# Designing a minibinder against a DUF4440 domain

A helical surface crowded with charges poses an awkward chemical problem: a binder must cover its few nonpolar patches without stranding the charged groups that water otherwise solvates. Such a site on a bacterial DUF4440 domain-containing protein was the target for a 94-residue minibinder. All structures and binding effects here were predicted rather than measured, and may be mistaken.

Target sequence: MKATHTKQAIREAMDHLIDRATNFDIEALDTIYHEDFHTTLIMPDSTVQTFNKIEFKAHFAKQAEEGKTQLNTWAEWHDYHILGDSAVCVLSRKHSGMNGEEMKLLCNIELRFEDGRWQVLREQIFLRPLTEA

Starting binder: MSKEDELIELLREEANKRNPTRFLYALAGFILDRMRSKGFEGGREFLNKVAELIKIKDPKEKEKALDEIKEIIKEFDEETLDAFLDAYERIARR

This is the structural model for those sequences.
Amino acid sequence: MKATHTKQAIREAMDHLIDRATNFDIEALDTIYHEDFHTTLIMPDSTVQTFNKIEFKAHFAKQAEEGKTQLNTWAEWHDYHILGDSAVCVLSRKHSGMNGEEMKLLCNIELRFEDGRWQVLREQIFLRPLTEA
Amino acid sequence: MSKEDELIELLREEANKRNPTRFLYALAGFILDRMRSKGFEGGREFLNKVAELIKIKDPKEKEKALDEIKEIIKEFDEETLDAFLDAYERIARR
Repeated sequence: MKATHTKQAIREAMDHLIDRATNFDIEALDTIYHEDFHTTLIMPDSTVQTFNKIEFKAHFAKQAEEGKTQLNTWAEWHDYHILGDSAVCVLSRKHSGMNGEEMKLLCNIELRFEDGRWQVLREQIFLRPLTEA
Repeated sequence: MSKEDELIELLREEANKRNPTRFLYALAGFILDRMRSKGFEGGREFLNKVAELIKIKDPKEKEKALDEIKEIIKEFDEETLDAFLDAYERIARR
């Protein structure tokens, strides 16, 4: 019997999200994202864009219909914290930004265990130009 | 035929395809972005109703959902209706 409240389980849930989102699997995102999902994108100039679940699924759908084939799958894992049915995962990603420039993303991801699975509840994503180091 | 009627016929056609989800989400997403840029509130309501339409299997319920969407788009101005039709053509990949 697999332990459901382990760092491995959180990593597996995150790997599934990355796999499905980078391939624009909108139907899979419907089960991965919690019904109350909310994401915040923080741009390099500190302006903020927010999306609820439906809006973020539409964001991915737009990219797919604009001809993108697969988003960058790279990830670097920094931290995991589990407290009861809540978890936080911190990772870095790479992605094409709004202006087409490749961006490094620092992601704080909140997950909730509900309905027998970990669901992504909130994202806070800081976008940086790849060369800003 | 009015632009509203044309738009509803396009939505009906797409909703009856085997895999309408990505296309309809993309279309509604483009409209949401345009309406937000104009400061109009109807874009989120439109997206929500399109998302509901995608989930419906029953033909009678689909037509009811399309009627509800038609009421929403009656509040669209001409420029928004044109943008919808243009977005449809752009992402239909002809």

Binder helices 2 and 3 supplied most of the starting contacts, facing the target's Ile26 and its helix from Ile54 to Glu66. At each step, a script made substitutions in the incumbent, the best design so far, and the variant was compared with it.

## Step 1

R22E, Y25F and L32V came together. Binder Arg22 had touched target Ile26, Ala61 and Ala64 and formed a salt bridge with Glu65. Binder Tyr25 had lain against target Ile26, Lys57 and Ala58, hydrogen-bonding to Lys57, and binder Leu32 had met target Glu55. The modelled interface deteriorated sharply, leaving no reliable placement. An acid facing Glu65, a missing hydroxyl and a shorter side chain were all plausible causes.

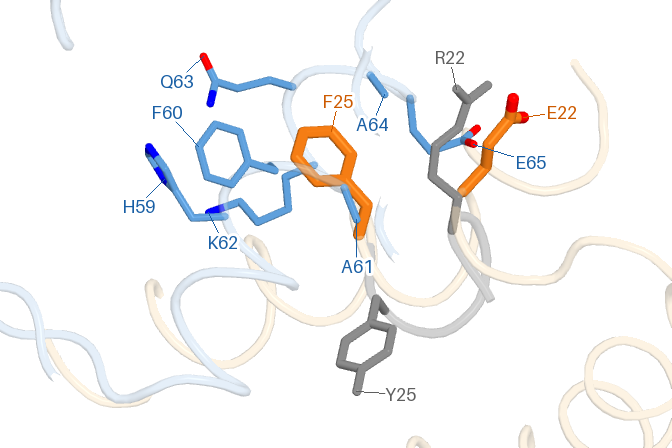
Y25F and R22E near target Ala61, Ala64 and Glu65, with old side chains gray, new ones orange and target residues blue. Throughout, dashed lines are the polar contacts of just the one model drawn; the description keeps to bonds found in a majority of the models.

## Step 2

L32F alone replaced the binder leucine resting on target Glu55. The variant outperformed the starting design in silico and became the incumbent. Phe32 met the same glutamate, and its broad ring perhaps covered that side chain's methylene groups more fully.

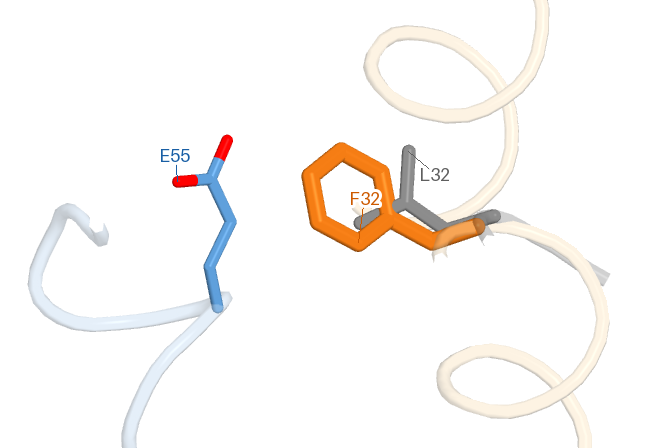
L32F beside target Glu55.

## Step 3

F30D, K38N and L47I were combined. Binder Phe30 had covered target Lys62 and Glu66, Lys38 had no regular partner, and Leu47 had nestled against target Ile54, Glu55 and Ala58. By the model, this variant was far less likely to bind, and its position was unresolved. Exchanging a ring for an acid near Glu66 may have hurt, as may isoleucine's different branching.

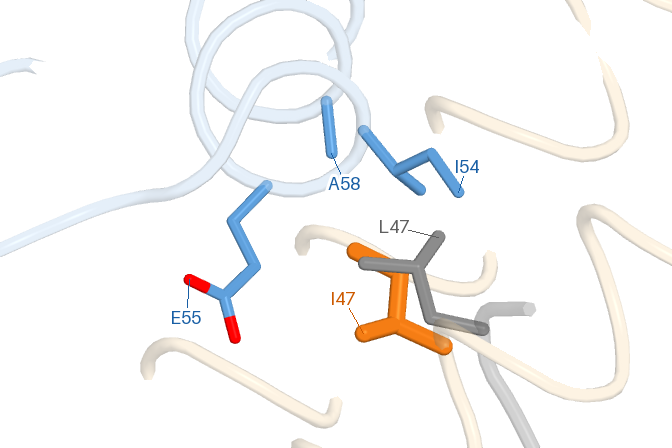
L47I with target Ile54, Glu55 and Ala58.

## Step 4

N16F altered a helix 1 asparagine that made no consistent target contact. The design underperformed badly in silico. Phe16 also stayed off the target, but contacts shifted elsewhere: binder Thr21, Tyr25 and Ile91 lost their packing on target Ile26, Ile54 and Glu65, respectively, while binder Arg44 gained packing on target Glu55. The bulky ring may have disturbed the binder's helix arrangement.

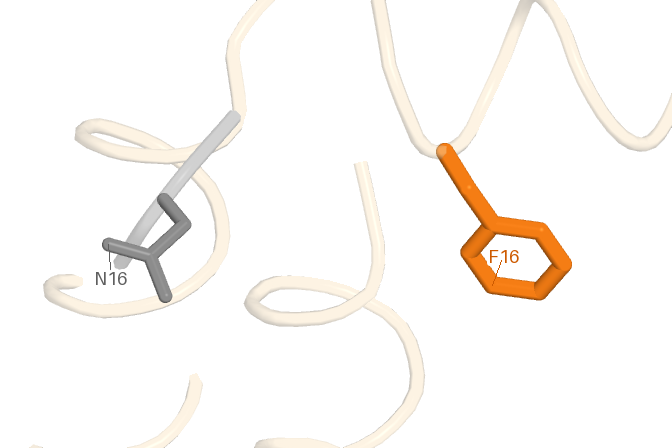
N16F, with no target residue close enough to draw.

## Step 5

R36L, R44Y and R94E removed three binder arginines. Arg36 had by now hydrogen-bonded to the backbone of target Thr50, Arg44 had paired with target Glu55, and Arg94 had grazed target Glu65 and Gly67. The modelled interface deteriorated severely, and no credible complex emerged. Stripping positive charge from a binder facing several glutamates was a likely reason.

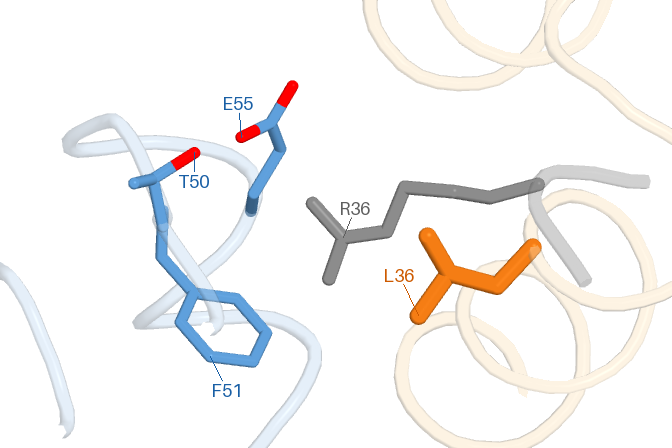
R36L near target Thr50, Phe51 and Glu55.

## Step 6

R22V, F32L and K55H changed binder residues that had, respectively, lain on target Ala61 and Ala64, rested on Glu55 and brushed Asp30. The variant was much less likely to bind, by the model, and could not be placed with confidence. Leu32 had supported a complex in the starting design, so its return seemed insufficient to explain the whole loss.

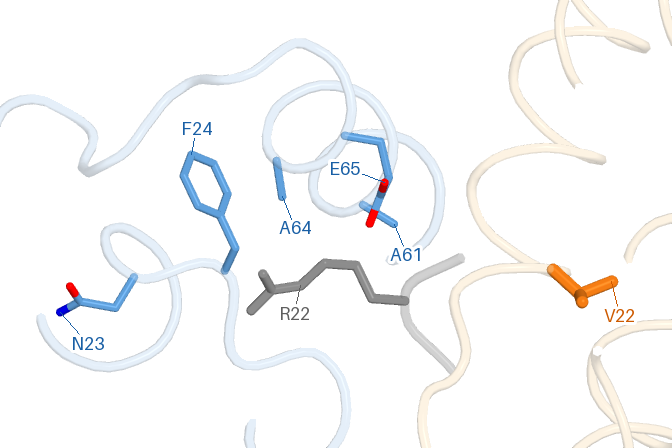
R22V near target Ala61, Ala64 and Glu65.

## Step 7

Next came R22A, G29M and F30L. Binder Arg22 had contacted target Ala61 and Ala64, Gly29 had skimmed target Ala58 and Lys62, and Phe30 had covered target Lys62 and Glu66. In silico, the variant underperformed by a wide margin, with no dependable binding geometry. Two contacting side chains had shrunk, while methionine may have crowded the space glycine left open.

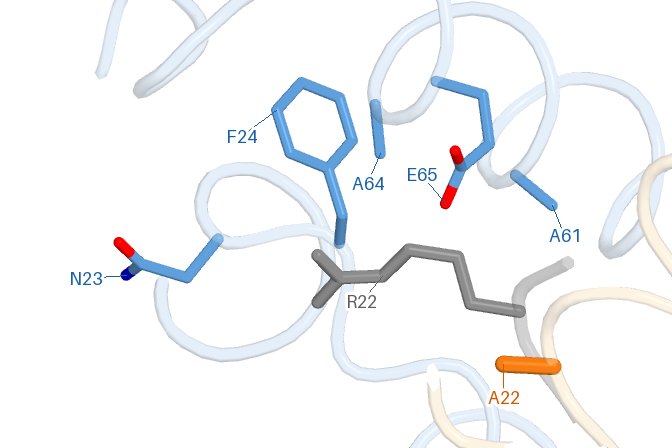
R22A with target Ala61, Ala64 and Glu65.

## Step 8

R22L tested the binder arginine over target Ala61 and Ala64 on its own. The modelled interface deteriorated drastically, and the binder had no settled position. Although leucine might suit two alanines, nonpolar bulk was apparently insufficient. Arginine's reach and its charge near target Glu65 probably mattered.

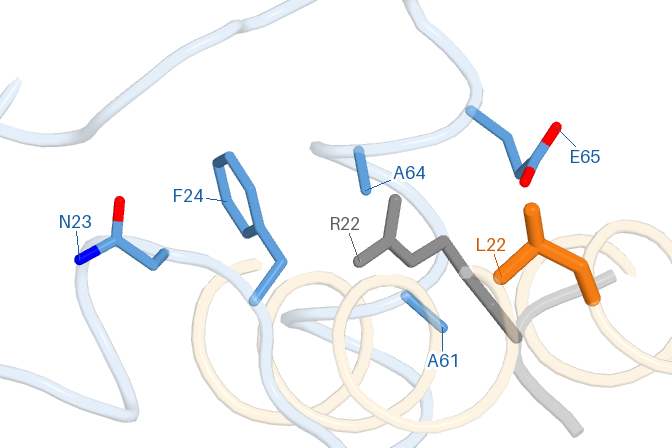
R22L facing target Ala61, Ala64 and Glu65.

## Step 9

F32M, R36A and D86S were made together. Binder Phe32 had leaned on target Glu55, Arg36 had bonded to the target's Thr50 backbone, and Asp86 had no lasting target contact. By the model, binding became far less likely, and no trustworthy complex formed. Losing both a rigid ring and a positive charge near Glu55 could have contributed.

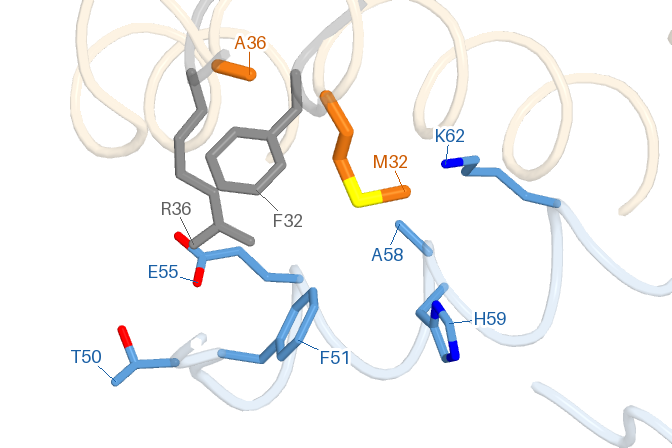
F32M and R36A near target Thr50, Glu55 and Ala58.

## Step 10

F30L, F32K and R36A replaced the binder rings on target Lys62, Glu66 and Glu55, plus the arginine reaching target Thr50. The variant strongly underperformed in silico. Leu30 kept Lys62 but lost Glu66, Lys32 both touched Glu55 and formed a salt bridge with it, and Ala36 had no regular partner. The new ion pair apparently could not offset what the three substitutions removed.

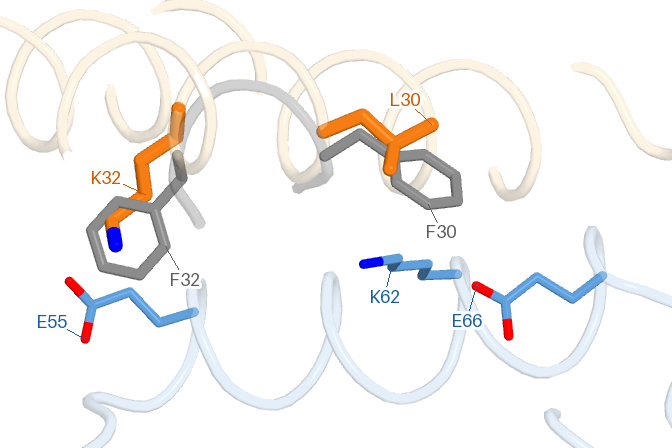
F30L and F32K with target Glu55, Lys62 and Glu66.

## Step 11

R22S put a small polar residue where binder Arg22 had met target Ala61 and Ala64. This design was far less likely to bind, by the model, and its placement was uncertain. Since serine and leucine had each fared poorly alone, the position seemed to need both length and positive charge.

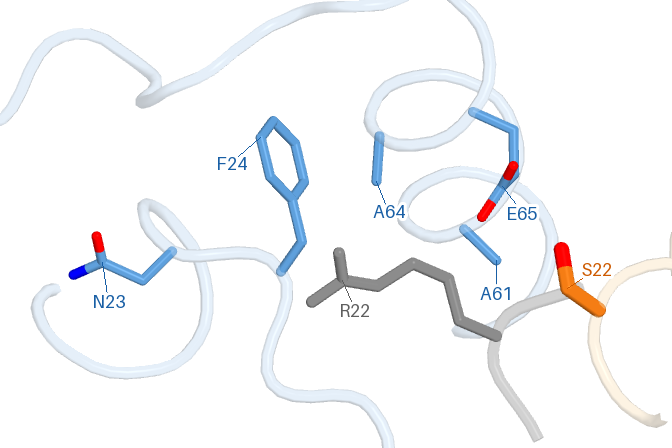
R22S near target Ala61, Ala64 and Glu65.

## Step 12

R22Y, F32E and D33E all fell in helix 2. Binder Arg22 had rested on target Ala61 and Ala64, Phe32 had covered target Glu55, and Asp33 had paired with target Lys62. A steep deterioration of the modelled interface followed, with no convincing arrangement of the chains. Losing Arg22 might have sufficed, and Glu32 could also have repelled Glu55. The conservative D33E could not be judged separately.

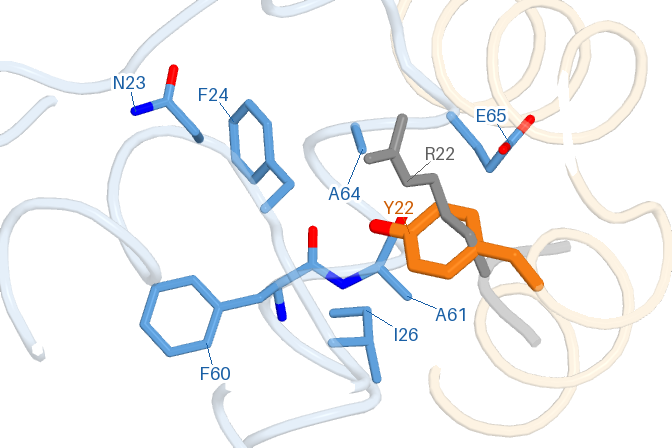
R22Y among target Ile26, Ala61, Ala64 and Glu65.

## Step 13

R34K, I54V and D86E altered three binder residues without sustained target contacts. The modelled interface improved, and the variant became the incumbent, carrying these substitutions alongside Phe32. None of the new residues engaged the target, and binder Tyr25 lost its contact with target Ile54. The contacts did not explain the gain, and no substitution could be credited individually.

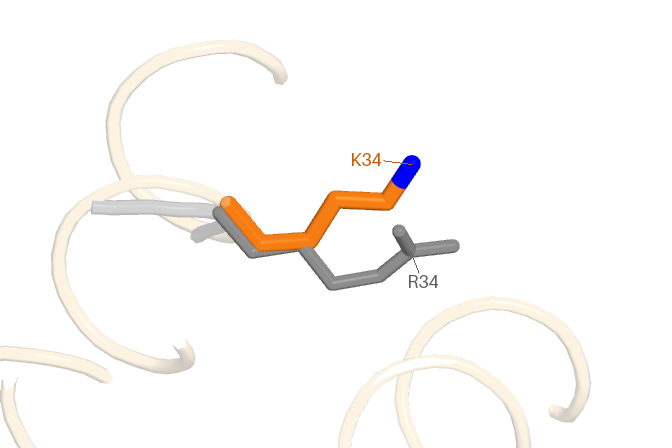
R34K, with no target residue within drawing range.

## Step 14

T21W, R22N and F30Q followed. Binder Thr21 had lightly touched target Ile26 and Glu27. In this incumbent, Arg22 had contacted target Ile26, Ala61 and Ala64 and paired with Glu65, while Phe30 had covered target Lys62 and Glu66. The design underperformed heavily in silico and lacked a reliable bound position. Removing Arg22 was again suspect, though tryptophan's bulk or the missing Phe30 ring may have contributed.

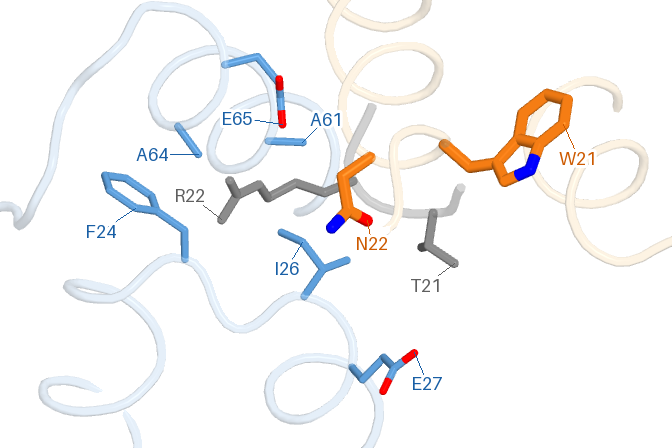
R22N and T21W near target Ile26, Glu27, Ala61 and Glu65.

## Step 15

D33F alone replaced the binder aspartate that had formed a salt bridge with target Lys62. By the model, the variant was much less likely to bind, and no well-defined complex remained. The ring probably deprived the lysine of its countercharge and may have fitted poorly.

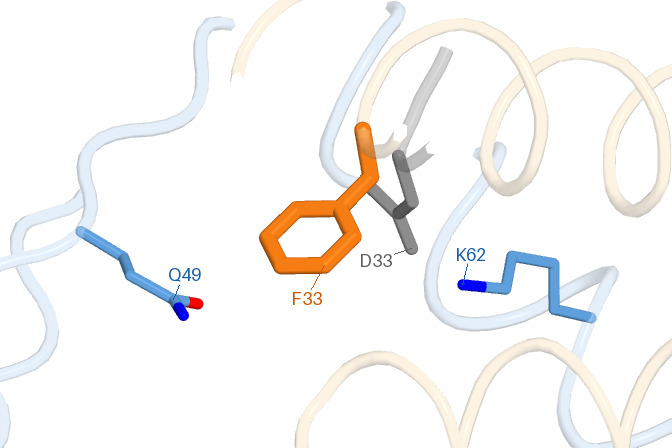
D33F near target Gln49 and Lys62.

## Step 16

K70A shortened a lysine in binder helix 4 that had no persistent target contact. The modelled interface was essentially unchanged, and the incumbent was retained. Ala70 likewise stayed clear of the target, and alanine presumably suited the helix well enough.

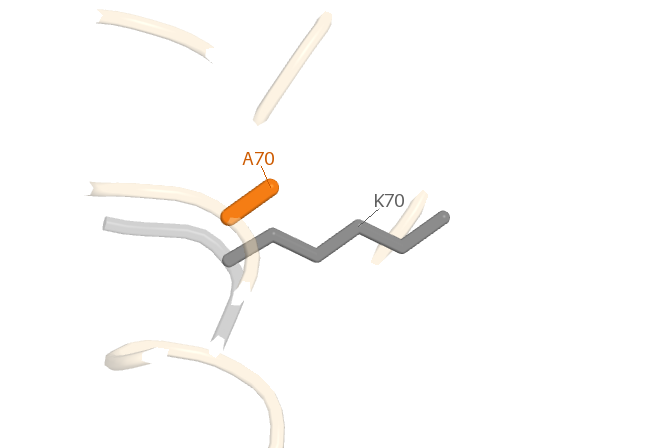
K70A, with no target residue near enough to show.

## Step 17

R44D reversed the charge of the binder residue paired with target Glu55. The variant underperformed greatly in silico. A complex was still modelled, but Asp44 sat close to the glutamate, so repulsion had probably replaced attraction.

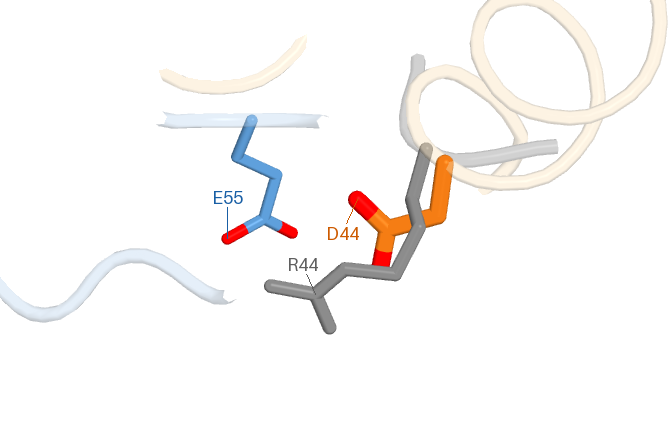
R44D beside target Glu55.

## Step 18

L7A, R36K and E75K came together. Binder Leu7 and Glu75 had no regular target partners, whereas Arg36 had hydrogen-bonded to the backbone of target Thr50. The variant was more likely to bind, by the model, and became the incumbent. None of the new side chains held a consistent target contact, and binder Ala26 lost its packing on target Lys62. The contacts left the gain unexplained, although added positive charge may have suited the acidic site. The Thr50 bond was dispensable in this combination.

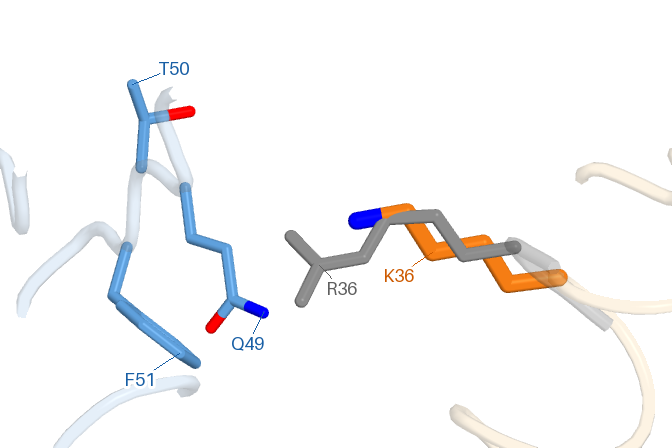
R36K near target Gln49, Thr50 and Phe51.

## What the predictions favored

The design from step 18 was the best overall, carrying L7A, L32F, R34K, R36K, I54V, E75K and D86E. It far outperformed the starting binder in silico, with a confidently predicted interface.

Final binder: MSKEDEAIELLREEANKRNPTRFLYALAGFIFDKMKSKGFEGGREFLNKVAELVKIKDPKEKEKALDEIKEIIKKFDEETLDAFLEAYERIARR

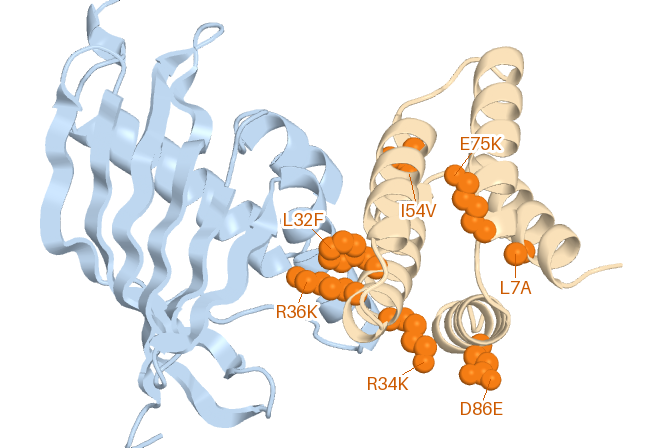
The final complex, with the target pale blue, the binder pale orange and side chains differing from the start as orange spheres.

The predictions favored matching the target's charges at three binder positions, each tested alone: a long, positive arginine at 22, lying over target Ile26, Ala61 and Ala64 to reach Glu65; an aspartate at 33 for target Lys62; and an arginine at 44 for target Glu55. They also preferred phenylalanine to leucine at binder position 32, against Glu55.

Other binder contacts had less direct support. Phe30 covered target Lys62 and Glu66. Tyr25 lay on target Ile26, Ile54, Lys57 and Ala58 and hydrogen-bonded to Lys57. Leu47 and Ala51 gave nonpolar cover to target Ile54, while Ala26 and Ile91 met target Glu65. At the edge, binder Thr21 hydrogen-bonded to target Glu27, and binder Lys55 paired with target Asp30.

The predictions argued against replacing binder Arg22, putting a ring at position 33, placing an acid at 44 beside target Glu55, or adding aromatic bulk at 16. Overall, they favored aromatic and aliphatic side chains laid across the target's helix, bordered by complementary charges.